User: The target is the sporulation protein SsgA. What site does this 76-residue minibinder occupy?

Target: MERPVSVVEHELELNLVLSPEHSVPVPARLSYGSHDPYAVYVTFHLDTGNPVTWVFARELLVEGTFRPCGQGDVRIWPTRSGRRSVLCLALSSPAGDALLEAPLPAVAAWLERAHRLVPPGSEMSTLDMDGSLAELLA

Starting binder: SRRERRRREYVEELRELQREYPEEFEEYRRYRRRGGRGRLSERTERVIKRVARVRVELKNVLNLIESGEAFFEALR

The predicted pose of the binder on its target:
């Protein structure tokens, strides 16, 4: 019998910071599933082209709500924009760098839902390791 | 490319972990067959956590190879 897969999602609007006085909105979706309990997915919906997805460790995004952190091409830190708490995401590639701001309370609330779905420490019981490794290593 | 080299390094790390820790992978498979009930040894937990972390990095690199340059160009 197949194990149930549960997913928590949240749609929000990020600000892409182009300069100190110029930001543009980027629609995005946060997604977390119990079958892949160590990862979170952020899908960016740009005006042109296909949606783009970036994958982060769940614990990295959680840490980023409290203090600066990074892994690979991603740096994450909390800051303030005026009176609002924002979560900054610095994404880099050979094609360029992007600075995005997300509403910190919204991201934190969604992470709390993810923690209720799969509590920290319980990830091993829901992880689908063999299927995912076969695809990644093929 | 740099991203393709990084992809290959992560793939090799995953393969190395599977080669070096076959008993830990089998313990984890038994744990999953039991529906995740019982205990995993600390060594097996450590190995599987390492696999999970490398897997996240590999997924990120694969997504960036597929779509990342188009993403940044669309943002410009």
């Amino acid at each position: 019998m197949e194990r149930p897969v549960s997913v928590v999602e949240h749609e929000l609007e990020l600000n892409l910071v182009l300069s100190p006085e110029h930001s543009v909105p980027v629609p995005a979706r946060l997604s977390y599933g119990s079958h892949d309990p160590y990862a979170v997915y952020v899908t960016f919906h740009l005006d042109t082209g296909n949606p783009v997805t970036w994958v982060f460790a769940r614990e990295l995004l959680v840490e980023g709500t409290f203090r600066p952190c990074g892994q690979g091409d991603v740096r994450i830190w909390p800051t303030r924009s005026g009176r609002r708490s924002v979560l900054c995401l610095a994404l880099s590639s050979p094609a360029g760098d992007a600075l995005l701001e997300a509403p910190l309370p919204a991201v934190a609330a969604w992470l709390e839902r993810a923690h209720r779905l799969v509590p920290p420490g319980s990830e091993m019981s829901t992880l689908d390791m063999d299927g995912s490794l076969a695809e990644l290593l093929a | 490319s740099r991203r393709e080299r990084r992809r290959r390094e992560y793939v090799e790390e995953l393969r190395e972990l599977q080669r070096e820790y076959p008993e830990e992978f089998e313990e984890y498979r038994r744990y999953r067959r039991r529906g995740g009930r019982g205990r995993l040894s600390e060594r097996t937990e450590r190995v599987i956590k390492r696999v999970a972390r490398v897997r996240v990095e590999l997924k990120n690199v694969l997504n960036l190879i597929e779509s990342g340059e188009a993403f940044f160009e669309a943002l410009r």

Expert: Its three helices cover SsgA's C-terminal region, around M124 to L137, and strands including V52 to F56. All structures and effects here come from computed predictions of the interface, not measurements.

User: What does R53L do?

Expert: Predicted affinity increases greatly, making this the parent sequence. In binder helix 3, arginine only grazes target E59 and Q71, whereas leucine rests against Y38, whose ring probably favors a nonpolar neighbor.

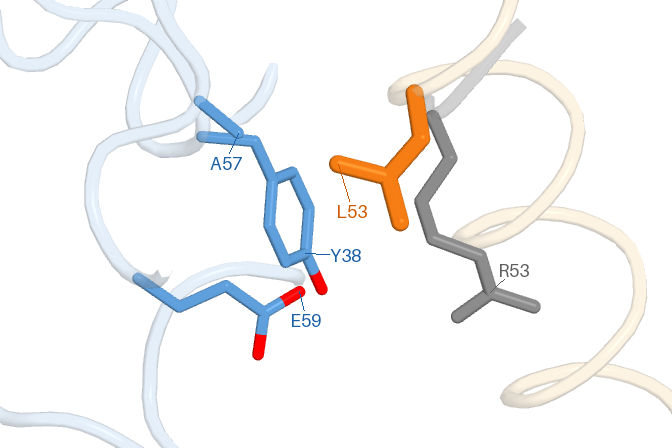
R53L near Y38, A57 and E59, with the old side chain gray, the new orange and target residues blue. Each close-up shows one of several predicted models, with close polar atoms joined by dashes; the description keeps to bonds found in a majority of the models.

User: And K49Y+F72S+L75W?

Expert: This design is expected to be a much weaker binder. In helix 3, Y49 loses lysine's salt bridge to target E59, and W75 trades target L16 for L18 and A98. Serine gives up F72's broad packing around target W54 and S93 to A98, plausibly the main cost.

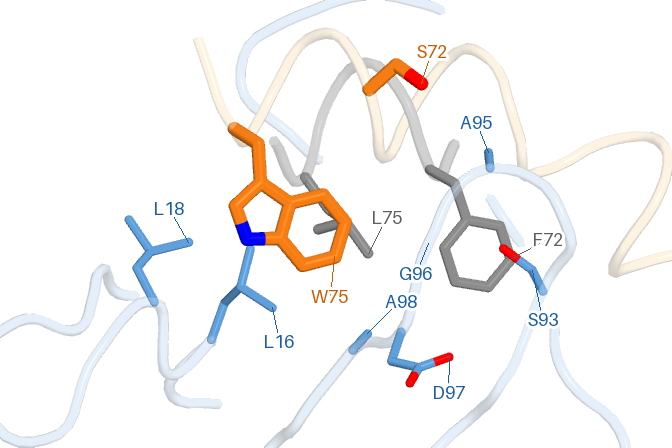
F72S+L75W beside target L16, L18, S93 and A95 to A98.

User: What about L53E?

Expert: Predicted affinity decreases. Glutamate loses leucine's contact with target Y38 and finds no steady partner. Its charge may also sit poorly near target E59, whose salt bridge to binder K49 disappears.

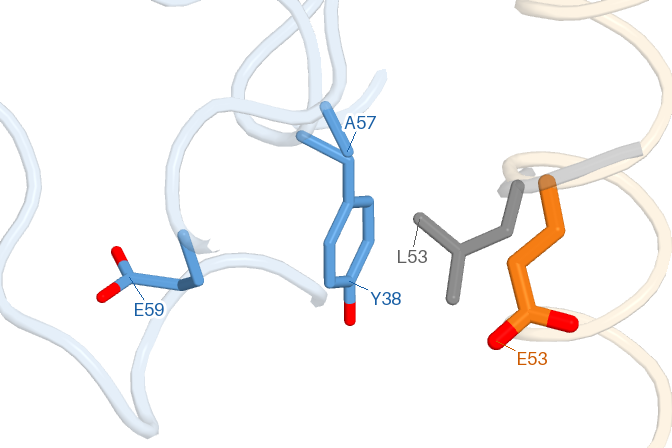
L53E beside target Y38, A57 and E59.

User: How does N60Q fare?

Expert: Predicted affinity is essentially unchanged, so N60 stays. This helix 3 asparagine touches target W54 and hydrogen-bonds to the V55 backbone. The longer glutamine only brushes them, though new contacts nearby may compensate.

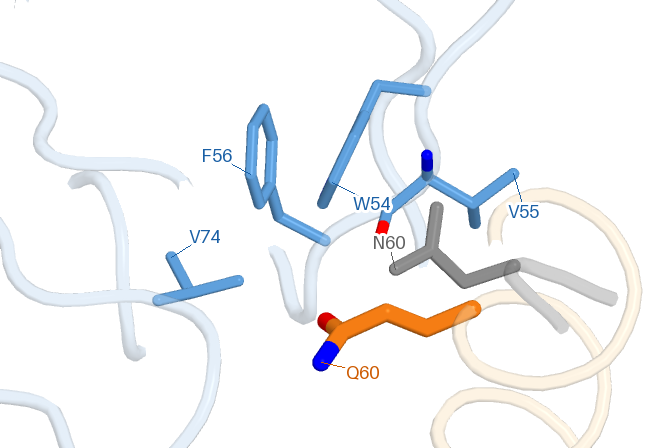
N60Q near target W54, V55, F56 and V74.

User: What happens with R2E+V51A?

Expert: Predicted affinity increases, and both changes enter the parent sequence. Position 2, in helix 1, loses a faint contact with target P94, and position 51, in helix 3, largely withdraws from target M129. The smaller alanine may let its neighbors settle, as binder A52 now meets target L127, but neither change is tested alone.

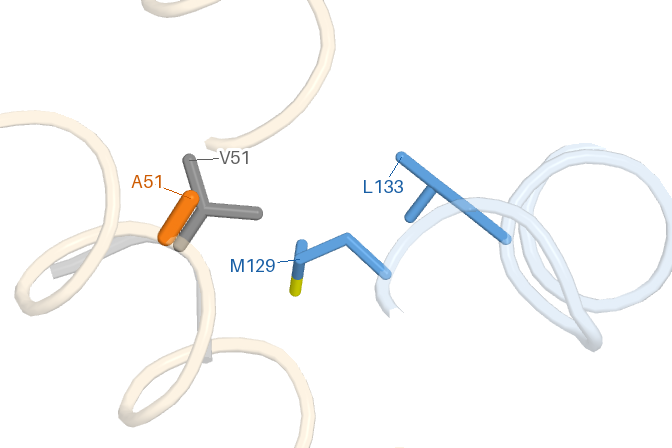
V51A near target M129 and L133.

User: And Y31F+E57Q+F71V?

Expert: Predicted affinity holds about level, and the parent sequence stays. Binder F31 and Q57 keep their packing but lose hydrogen bonds to target S125 and Q71, respectively. V71 retains target F44 and V52 while releasing L46, W54 and L91. The contacts do not clearly explain why these losses are tolerated.

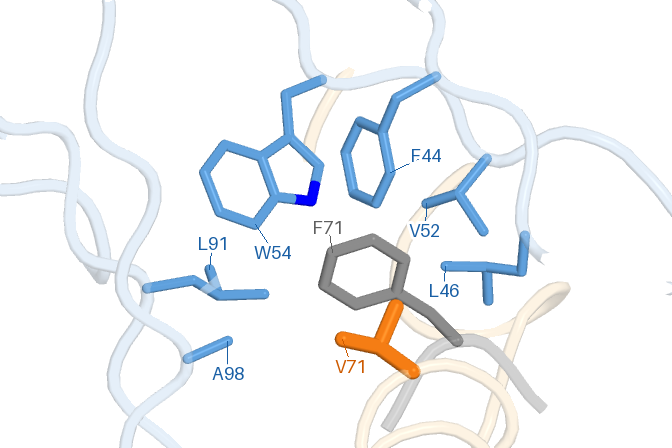
F71V among target F44, L46, V52, W54 and L91.

User: What does R3L+Y28F+Y31W do?

Expert: A stronger binder is expected, and this becomes the parent sequence. Binder L3 lies against target P94, giving up arginine's salt bridge to D73. In helix 2, F28 and W31 lose the tyrosines' backbone hydrogen bonds but together cover target M124, S125, L127 and M129. Nonpolar packing may matter more here than those polar links, though the gain belongs to the three changes jointly.

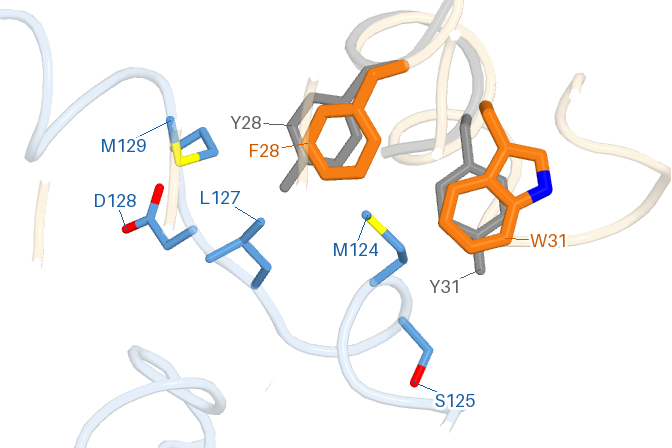
Y28F+Y31W against target M124, S125, L127 and M129.

User: How about E57D+N60T?

Expert: Predicted affinity decreases. In helix 3, T60 preserves the hydrogen bond to target V55, but D57 loses glutamate's bond and packing with target Q71, perhaps because aspartate is too short. Binder L53 and V56 also lose target Y38.

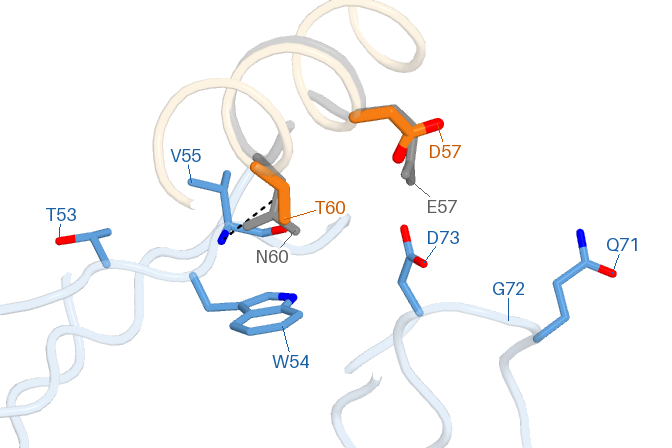
E57D+N60T near target W54, V55 and Q71.

User: And E57D+F72D+A74G?

Expert: The design is expected to be a weaker binder. D57 again misses target Q71, D72 keeps only target A95 from phenylalanine's broad patch, and G74 scarcely reaches target L46. Lost packing probably contributes, and glycine may also loosen helix 3.

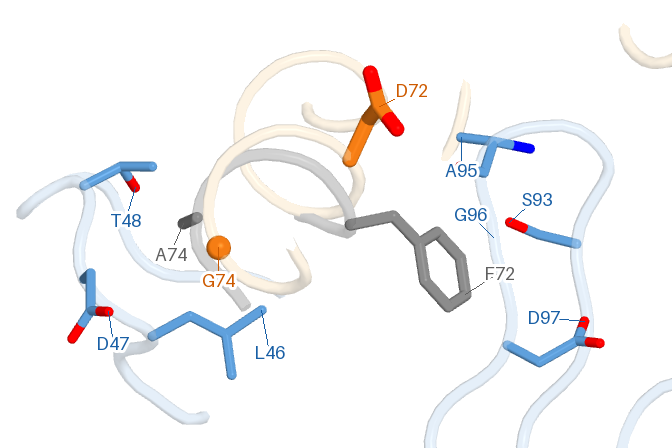
F72D+A74G near target L46, S93 and A95 to D97.

User: What comes of A51E+N63L+G68T?

Expert: Predicted affinity decreases, despite new helix 3 contacts: E51 reaches target M129, and T68 hydrogen-bonds to target S93. L63 replaces asparagine's bond to the target T53 backbone with packing on T53 and V55. The added bulk may shift the binder, since its L14 and R15 lose contacts with target L137.

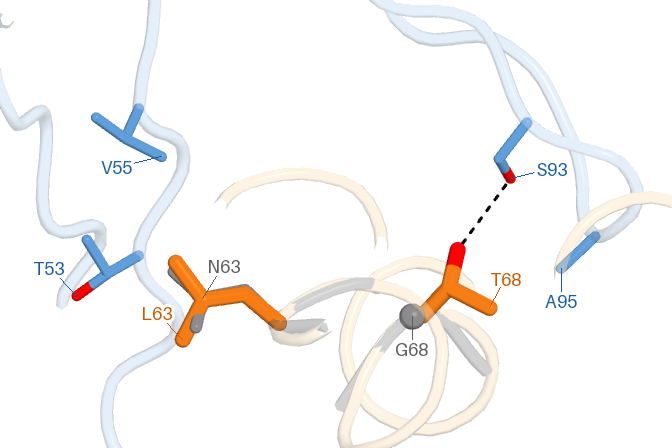
N63L+G68T beside target T53, V55, S93 and A95.

User: What about R32P+L64K+F71Y?

Expert: There is a large decrease in predicted affinity. P32 loses arginine's bond to the target L127 backbone and may distort helix 2. Y71 brings a hydroxyl to a nonpolar patch and loses target F44, L46 and L91. K64 keeps target W54 and adds a salt bridge to D73, apparently too little to compensate.

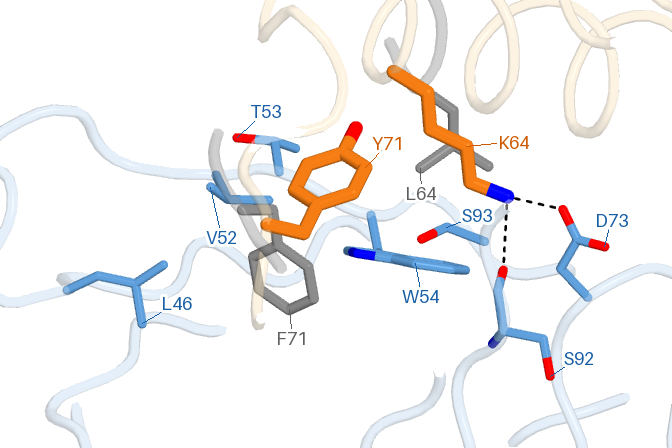
L64K+F71Y near target L46, V52, W54, D73 and S92.

User: And R32L?

Expert: Predicted affinity barely moves, and R32 stays. Leucine also loses the bond to target L127, while removing a positive charge near the target's R3. That bond seems dispensable, pointing to proline itself or the accompanying changes in the previous design.

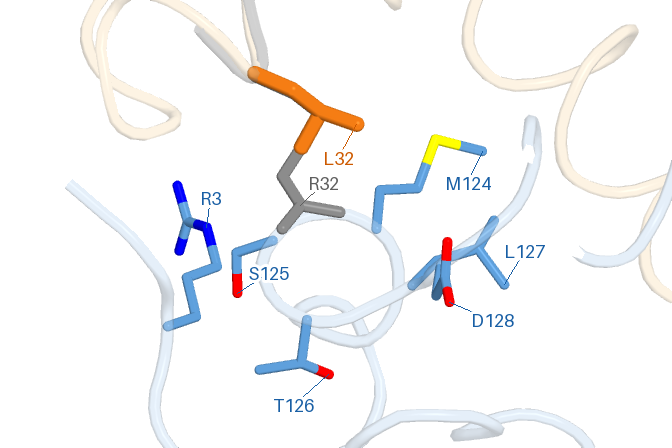
R32L near target R3, M124, S125 and L127.

User: How does L3Y+R55K+L58Q fare?

Expert: A far weaker binder is expected. In helix 3, R55 forms a salt bridge with target D36 and hydrogen bonds with D128 and S132. Lysine keeps the charge but none of these links, suggesting that arginine's branched tip matters. Q58 also loses leucine's contact with target L136, while Y3 gains target S93, so no single change can be blamed.

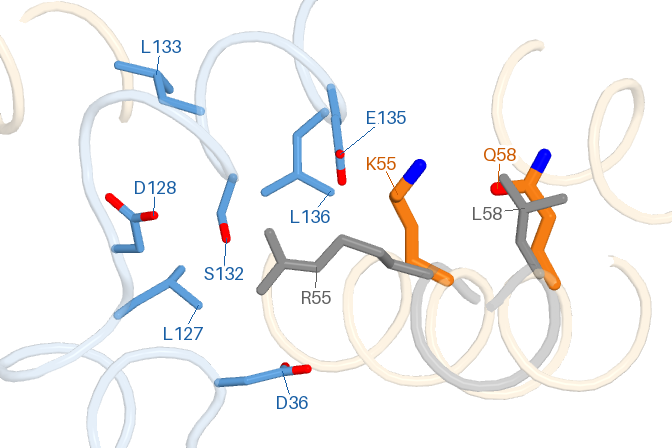
R55K+L58Q among target D36, D128, S132, E135 and L136.

User: What does I48R+F71V do?

Expert: Predicted affinity decreases sharply. In helix 3, R48 still touches target M124, while V71 keeps only target L46 of phenylalanine's partners. Because an earlier design tolerates F71V, a charge against methionine is the likelier culprit, although valine's contacts and accompanying changes differ here.

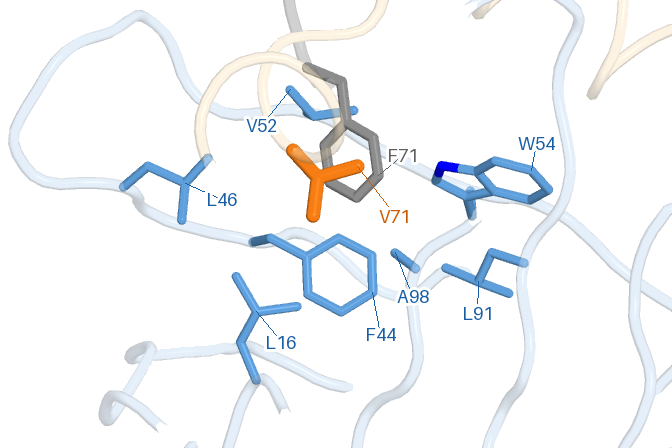
F71V near target L16, F44, L46, V52 and W54.

User: And L14P?

Expert: This is expected to be a weaker binder. Leucine lies against target L133 and L137, whereas proline touches L136 instead. Proline probably bends helix 1, consistent with binder V11 and R15 also losing contacts with target L137.

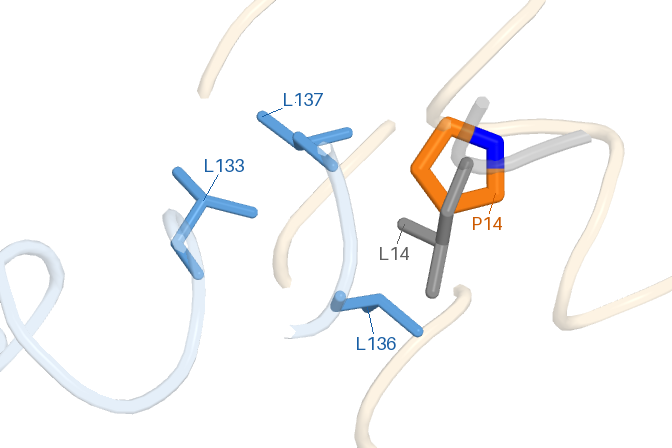
L14P beside target L133, L136 and L137.

User: What about R15L+F71I+A74R?

Expert: Predicted affinity decreases. L15 loses arginine's packing and backbone bond with target L137. I71 keeps target F44 and L46 but exchanges V52, W54 and L91 for L100. R74 swaps target L46 for a salt bridge to D47, which seemingly cannot offset the losses.

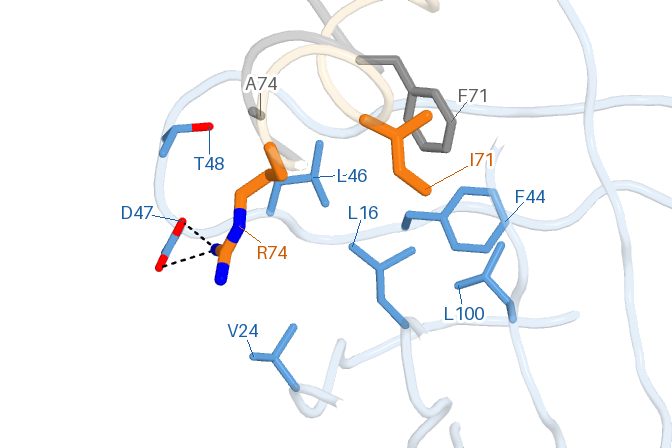
F71I+A74R near target F44, L46, D47 and L100.

User: Which design is best overall, and what does this target want?

Expert: The best carries R2E+R3L+Y28F+Y31W+V51A+R53L. Its interface is confidently modelled, and it is expected to be a much stronger binder than the start.

Final binder: SELERRRREYVEELRELQREYPEEFEEFRRWRRRGGRGRLSERTERVIKRAALVRVELKNVLNLIESGEAFFEALR

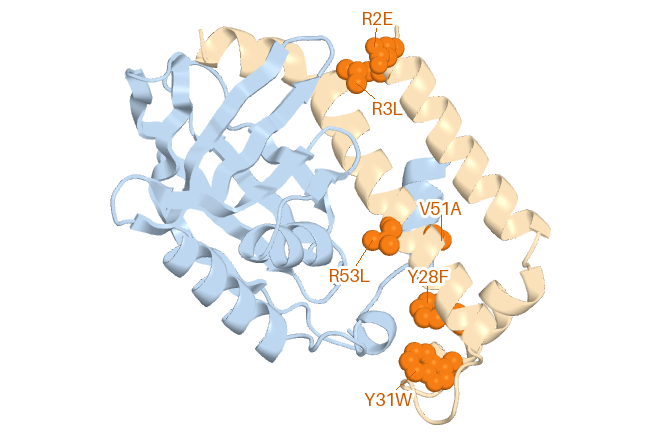
The whole final complex, with the target pale blue, the binder pale orange and changed side chains as orange spheres.

The predictions most clearly favor leucine over a charged residue at binder position 53, against target Y38, and leucine over proline at 14, against target L133 and L137.

Combined changes give less certain support to aromatic residues at binder 28 and 31, nonpolar I48 and small A51, all facing target M124 to M129. They also favor binder R55 for its polar network, L58 against target L136, enough length at 57 to reach target Q71, and F72 across the target's W54 and S93 to A98 patch. Binder F71 covers the nonpolar patch around target F44, though valine is tolerated in one combination, and positions 32 and 60 allow some latitude.

The predictions disfavor proline within the binder's helices, small polar residues at 72, and trading established nonpolar packing for a new salt bridge.